Mutations in a minibinder against a cyanobacterial plasmid maintenance antidote protein

The starting design is a 63-residue helical minibinder that rests its third and fourth helices, with neighbouring loops, against the plasmid maintenance system antidote protein of Cyanophyceae. All structures and outcomes here come from computation, not measurement.

Target sequence: MIETTRTFTPDWVSPPGDTIADILEERDWTQVQLAERLGYTTKHISQLINGKAPINEETALKLERVLGSTTAFWLNREAQYRAALARIEEENRLKGWTCWLEGATRKSEIGV

Starting binder: QSWRARLPPAEQYREVREFIEENLKSGSQEAYEELRREFKREFPGSTQFIFDFDALADQLAAQ

Co-folded model of the target and the binder:
């Protein structure tokens, strides 16, 4: 009752590939073994782990079957990751423009 | 500050969840990575704790 609205804007990024890699480590599986069980190439698995390939509905169903959890968990992880990347990219684009302006002014002050 | 010495036992799941939530509120990448690493070390051999940590972090980020 004390708080009715709360804003929490974390700057950390949590890729679903980290979840995959951690489970492989716990099970002592290689990426090759995962690729075989999912019916994907090893290249595709590497891309999933590194965030270069998206987790779509088909992939999420396969991950549930082979690694566990739920299809919803995997899809949510992907959605949160992509949202975080978009926010960071937008923030960096704005910072780059602002940083350029501040750098031109502040370098003259620091250089004194 | 390290959360490692303060992590509740795994059978006290509600307390573990609250502990993780409280320590993730800093919102920094360093705090997140440190906590995630220590959580995996304290609960080895169970992918369920990996799923639980990642789900909680996602839930907090979505608020």

On binder helix 4, Phe51 sits among target Ile23, Phe73 and Trp74, Asp54 hydrogen-bonds to target Thr19, and Asp58 pairs with target Arg77. On helix 3, Arg36 and Lys40 form salt bridges with target Asp22, while Tyr32 lies against target Trp12 and Ser14. Each mutant is made from, and compared with, the best binder so far, called the incumbent.

The first mutant combines p.Leu24Lys, p.Gln29Glu and p.Ile50Tyr, and predicted affinity falls sharply. Binder Leu24 originally grazes target Phe8 and Trp12, Gln29 hydrogen-bonds to target Asp11 and Val13, and Ile50 meets target Asp22. The mutant cannot be placed reliably, so repulsion from target Asp11 and crowding at binder position 50 are only possibilities.

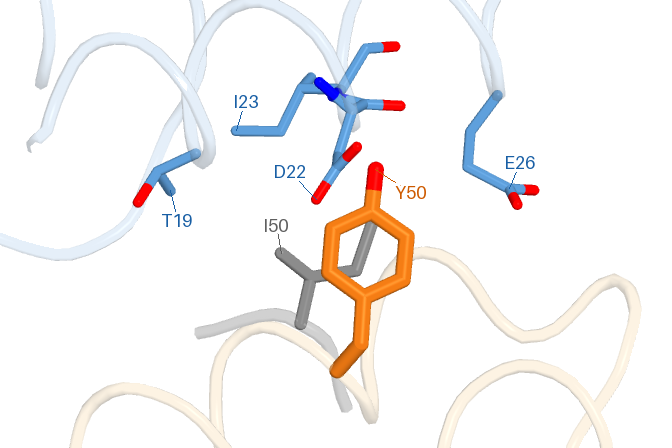
Mutation p.Ile50Tyr is overlaid on the incumbent's pose, with the old side chain gray, the new one orange, and target Thr19, Asp22, Ile23 and Glu26 blue. Only one of the repeated predictions is pictured each time, with dashes for its possible hydrogen bonds; the text goes by what most predictions agree on, which may be fewer bonds.

On its own, p.Gln29Arg is expected to hurt. The binding mode becomes uncertain, perhaps because the longer arginine cannot reproduce the loop glutamine's fit along target Asp11 to Val13.

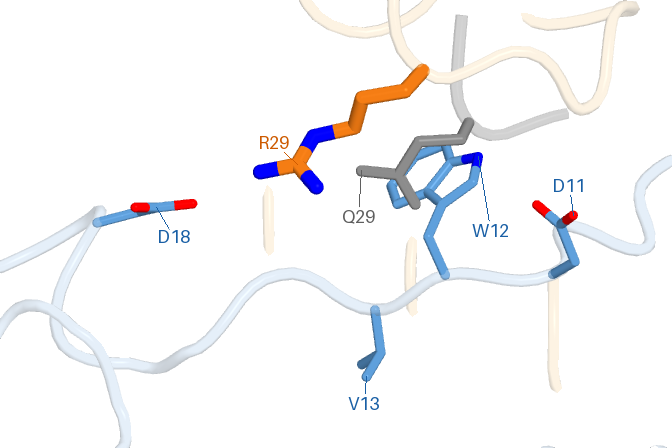
Mutation p.Gln29Arg appears with target Asp11, Trp12, Val13 and Asp18.

With p.Glu22Arg, p.Glu33Pro and p.Asp52Asn, the modelled interface deteriorates greatly. These positions, in binder helices 2, 3 and 4, have no stable target contacts in the incumbent, which leaves the loss of a dependable pose unexplained.

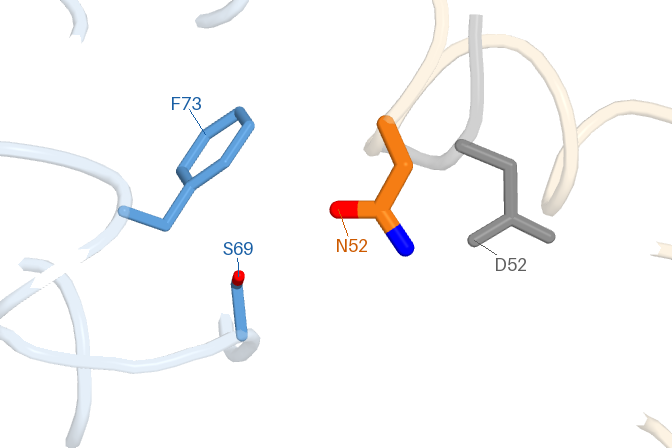
Mutation p.Asp52Asn is overlaid on the incumbent's pose near target Ser69 and Phe73.

The mutant with p.Tyr13Phe, p.Glu22Arg and p.Glu33Pro is expected to be a stronger binder and becomes the incumbent. None of the three touches the target consistently, so the effect is presumably indirect. Binder Ser46 gains a backbone hydrogen bond to target Glu26 and Thr47 reaches target Arg27, while the binder's Gly27 and Gln29 release target Asp11. Comparison with the preceding mutant implicates Asn52 as harmful or Phe13 as helpful, without separating the two.

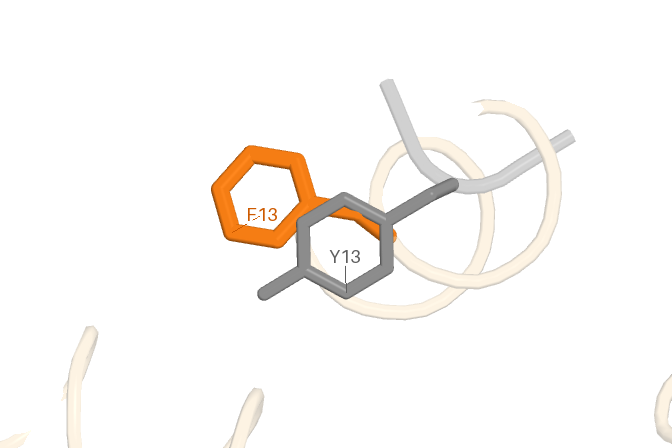
Mutation p.Tyr13Phe is shown with the old binder laid onto the new pose and no target residue close enough to draw.

Predicted affinity is essentially unchanged by p.Phe13Arg, and Phe13 stays. Neither side chain engages the target from helix 2, which may explain why such different residues are tolerated.

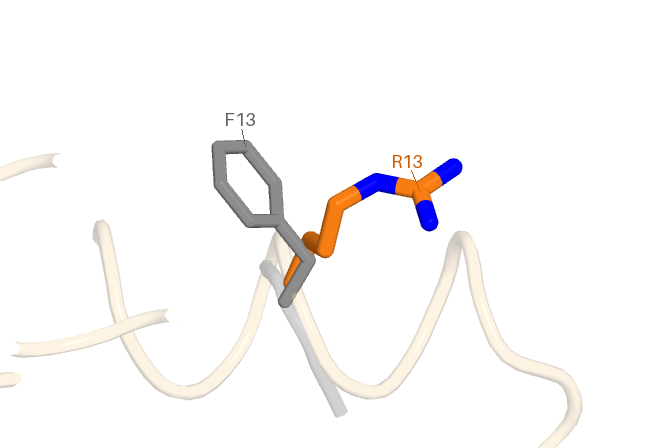
Mutation p.Phe13Arg is shown with no target residue within drawing range.

Together, p.Gln29Ile, p.Arg36Phe and p.Lys40Leu are expected to hurt severely. Binder Gln29 has no lasting contact by now, but Arg36 and Lys40 pair with target Asp22, and Lys40 also with target Glu25. Hydrophobic replacements would leave those carboxylates without partners, a plausible reason that no reliable complex emerges.

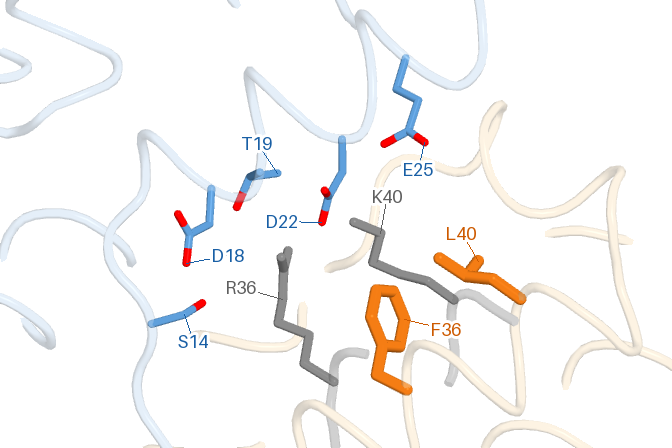
Mutations p.Arg36Phe and p.Lys40Leu are overlaid on the incumbent's pose near target Asp18, Asp22 and Glu25.

Introducing p.Leu24Phe, p.Gly45Asn and p.Asp58Met makes predicted affinity fall steeply. Binder residue 24 shifts from target Trp12 to Thr7 and Phe8, and residue 45 loses its backbone hydrogen bond to target Glu26. Met58 lies against target Phe73, Arg77 and Gln80 but cannot keep the salt bridge to Arg77. The added packing apparently fails to repay the polar losses.

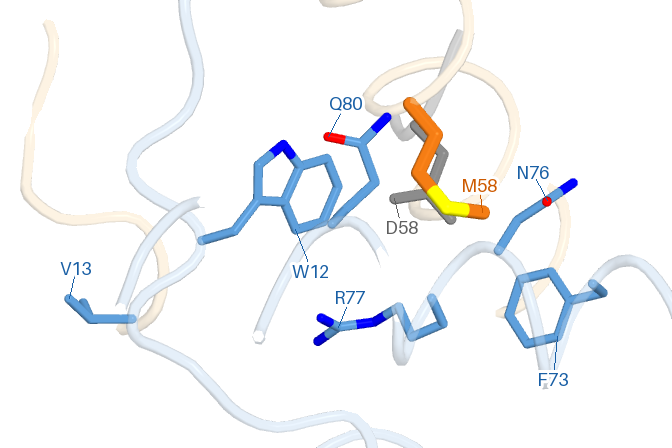
Mutation p.Asp58Met appears with target residues including Phe73, Arg77 and Gln80.

The mutant bearing p.Glu30Ala, p.Tyr32Arg and p.Pro33Glu is expected to be a much weaker binder, and its placement is unresolved. Of these helix 3 residues, only Tyr32 steadily contacts the target in the incumbent, covering Trp12, Val13 and Ser14. Losing its ring is the leading suspect.

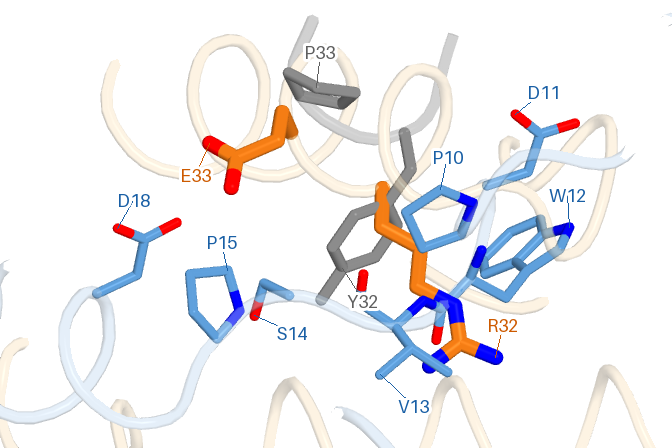
Mutations p.Tyr32Arg and p.Pro33Glu are overlaid on the incumbent's pose beside target Pro10 to Pro15 and Asp18.

With p.Ser46Tyr, the modelled interface deteriorates markedly, leaving no trustworthy pose. The serine bonds to target Glu26 through its backbone, so a bulky ring may disturb the loop shape that this bond requires.

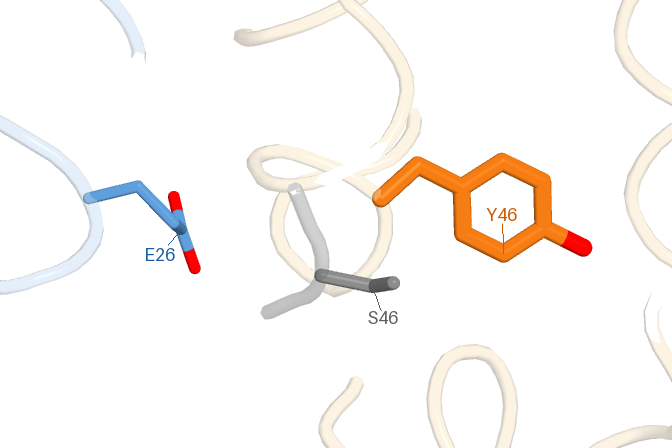
Mutation p.Ser46Tyr is overlaid on the incumbent's pose beside target Glu26.

With p.Ala57Leu, predicted affinity rises sharply, and the mutation is carried forward. Both residues touch target Trp12 from helix 4, but the larger leucine probably covers the indole ring more fully. Binder Gln29 also regains contact with that tryptophan, and Tyr32 gains a hydrogen bond to target Asp18.

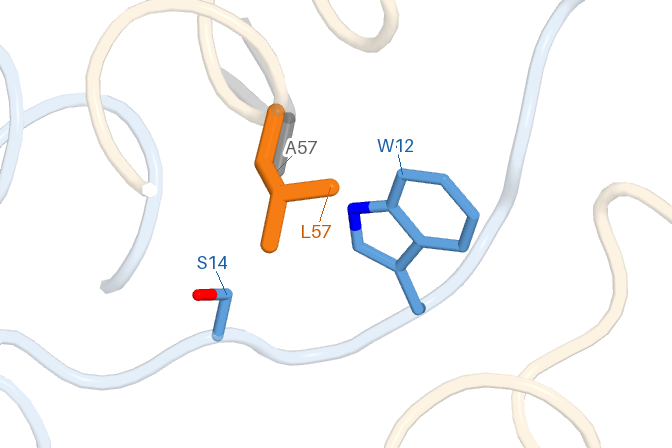
Mutation p.Ala57Leu appears with target Trp12 and Ser14.

The combination of p.Thr47Asp, p.Ile50Lys and p.Asp54Gln is expected to hurt badly. In the incumbent, Thr47 and Ile50 both rest on target Ile23, while Asp54 bonds to target Thr19 and Arg77. No convincing complex is found, possibly because two charges now face a hydrophobic side chain and a salt bridge is removed.

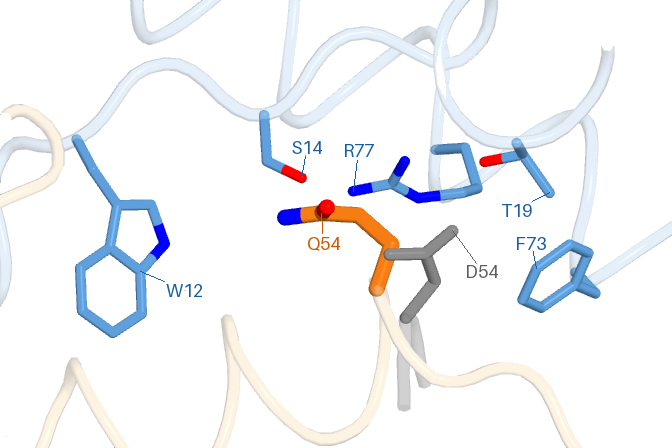
Mutation p.Asp54Gln is overlaid on the incumbent's pose near target Thr19, Phe73 and Arg77.

With p.Asp54Tyr, the modelled interface improves, giving a new incumbent. Tyrosine gives up the hydrogen bond to target Thr19 and the salt bridge to target Arg77, yet still touches both residues and Phe73. It also reaches target Asp18 and hydrogen-bonds to target Asp22, while binder Arg36 gains a salt bridge to that Asp18. A long, neutral ring with a polar tip seems to suit this mixed aromatic and acidic surface.

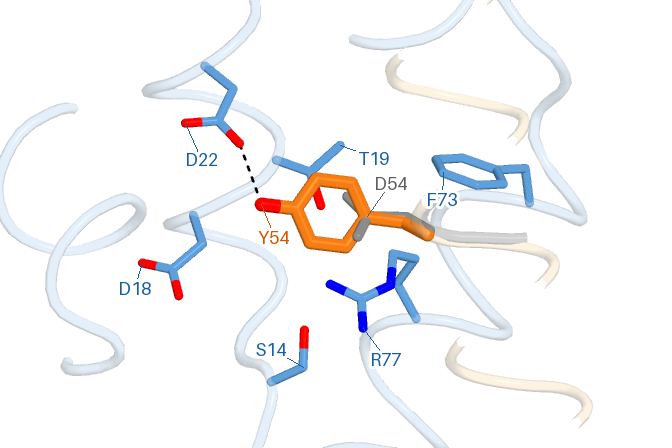
Mutation p.Asp54Tyr appears with target Ser14, Asp18, Thr19, Asp22, Phe73 and Arg77.

Taken alone, p.Tyr32Arg is expected to give a weaker binder. Arginine still meets target Trp12 but loses the contact with Val13 and the hydrogen bonds to Ser14 and Asp18. The adjacent binder loop also lets go of target Asp11. This supports the earlier suspicion that the tyrosine matters.

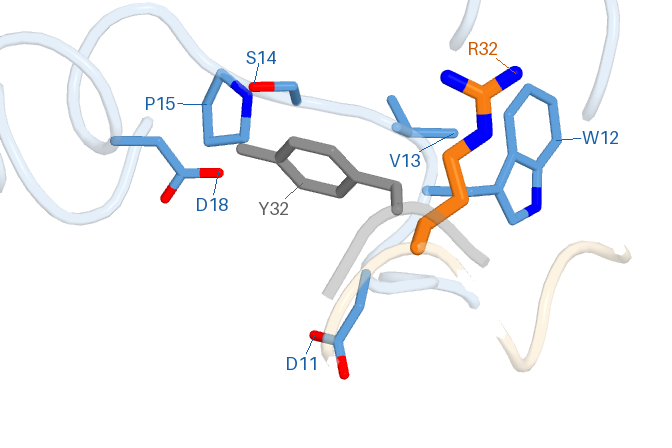
Mutation p.Tyr32Arg appears with target Asp11 to Pro15 and Asp18.

The mutation p.Pro44Tyr leaves the modelled interface about the same and is not kept. Either loop residue only brushes target Glu26, so the ring seems to have little to engage.

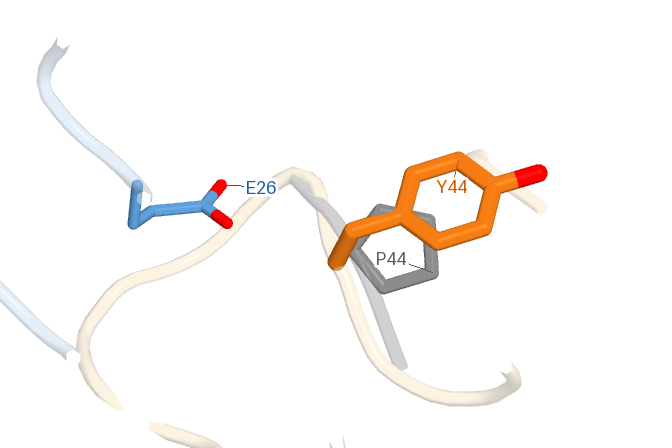
Mutation p.Pro44Tyr appears with target Glu26.

With p.Phe51Tyr, predicted affinity holds roughly steady, and Phe51 is retained. The ring stays against target Ile23, Gly68, Ser69 and Phe73, gaining a hydrogen bond to the backbone of target Leu67 but losing contact with target Trp74. These effects may cancel.

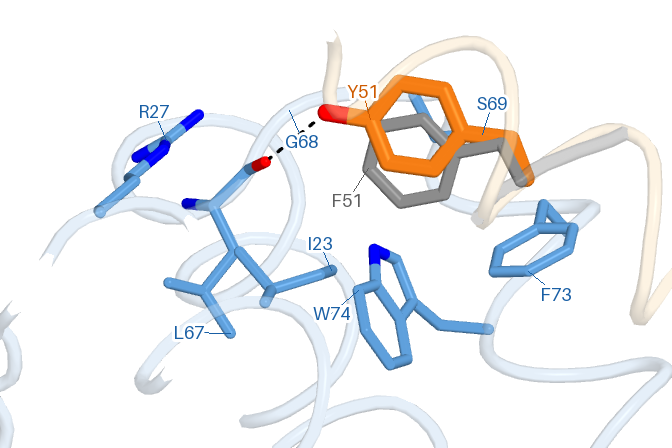
Mutation p.Phe51Tyr appears with target residues including Ile23, Leu67, Phe73 and Trp74.

The mutation p.Arg36Lys is expected to hurt. Arginine bridges target Asp18 and Asp22, whereas lysine pairs only with Asp22, and binder Tyr32 and Lys40 lose some packing. The broad guanidinium group evidently offers something that positive charge alone does not.

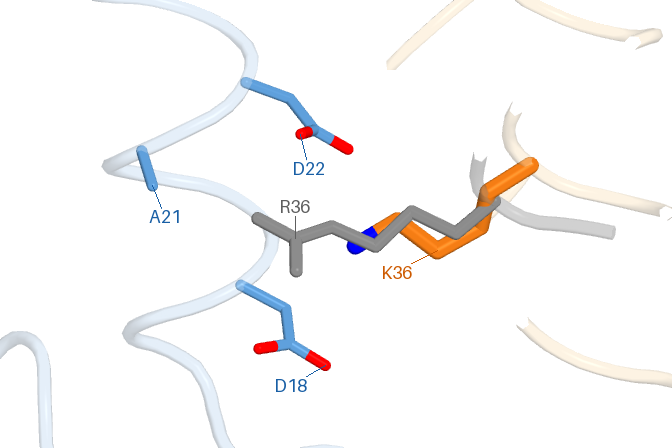
Mutation p.Arg36Lys appears with target Asp18, Ala21 and Asp22.

For p.Ser28Val, p.Ile50Tyr and p.Tyr54Asp together, predicted affinity falls greatly, and the pose becomes unreliable. In the incumbent, Ser28 only skims target Asp11 and Trp12, while Ile50 nestles against target Asp22, Ile23 and Glu26. Restoring Asp54 undoes an earlier gain, and Tyr50 may crowd the target helix, although it is never tested alone.

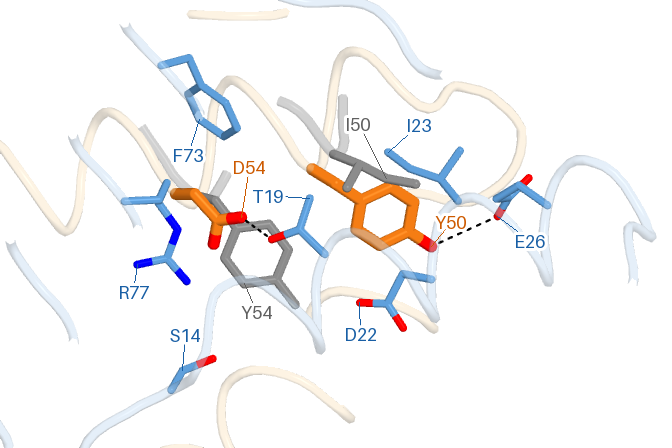
Mutations p.Tyr54Asp and p.Ile50Tyr appear with target residues including Thr19, Asp22, Ile23, Glu26 and Arg77.

The best design overall carries p.Tyr13Phe, p.Glu22Arg, p.Glu33Pro, p.Asp54Tyr and p.Ala57Leu. Its interface is modelled with confidence, and it is expected to be a much stronger binder than the starting design.

Final binder: QSWRARLPPAEQFREVREFIERNLKSGSQEAYPELRREFKREFPGSTQFIFDFYALLDQLAAQ

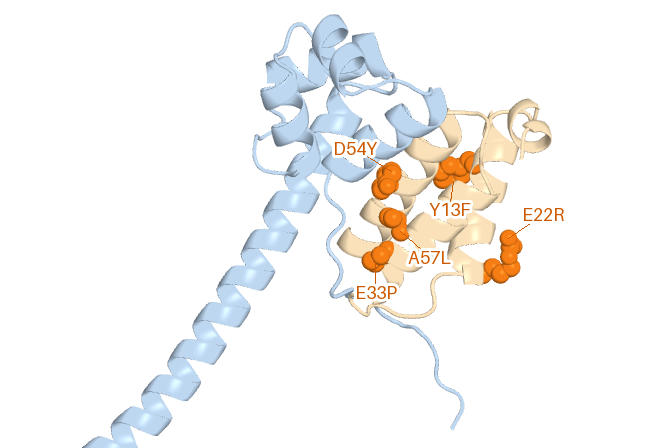
The whole final complex is shown with the target pale blue, the binder pale orange, and side chains that differ from the start as orange spheres.

The predictions favor a binder whose helix 4 offers leucine at 57 toward target Trp12, tyrosine at 54 between target Asp22 and Phe73, and phenylalanine or tyrosine at 51 against target Ile23 and Phe73. On helix 3, they favor Tyr32 along target Trp12 to Ser14, and arginine over lysine at 36 to span target Asp18 and Asp22. Combined mutations suggest, less firmly, keeping binder Lys40 and Asp58 for their salt bridges, and compact, uncharged residues at 47 and 50.

Binder positions 13 and 44 appear tolerant. The models argue against arginine at 29 or 32, a bulky ring at 46 in the loop that holds target Glu26, and, more tentatively, hydrophobic replacements for the basic residues facing the target's acidic helix.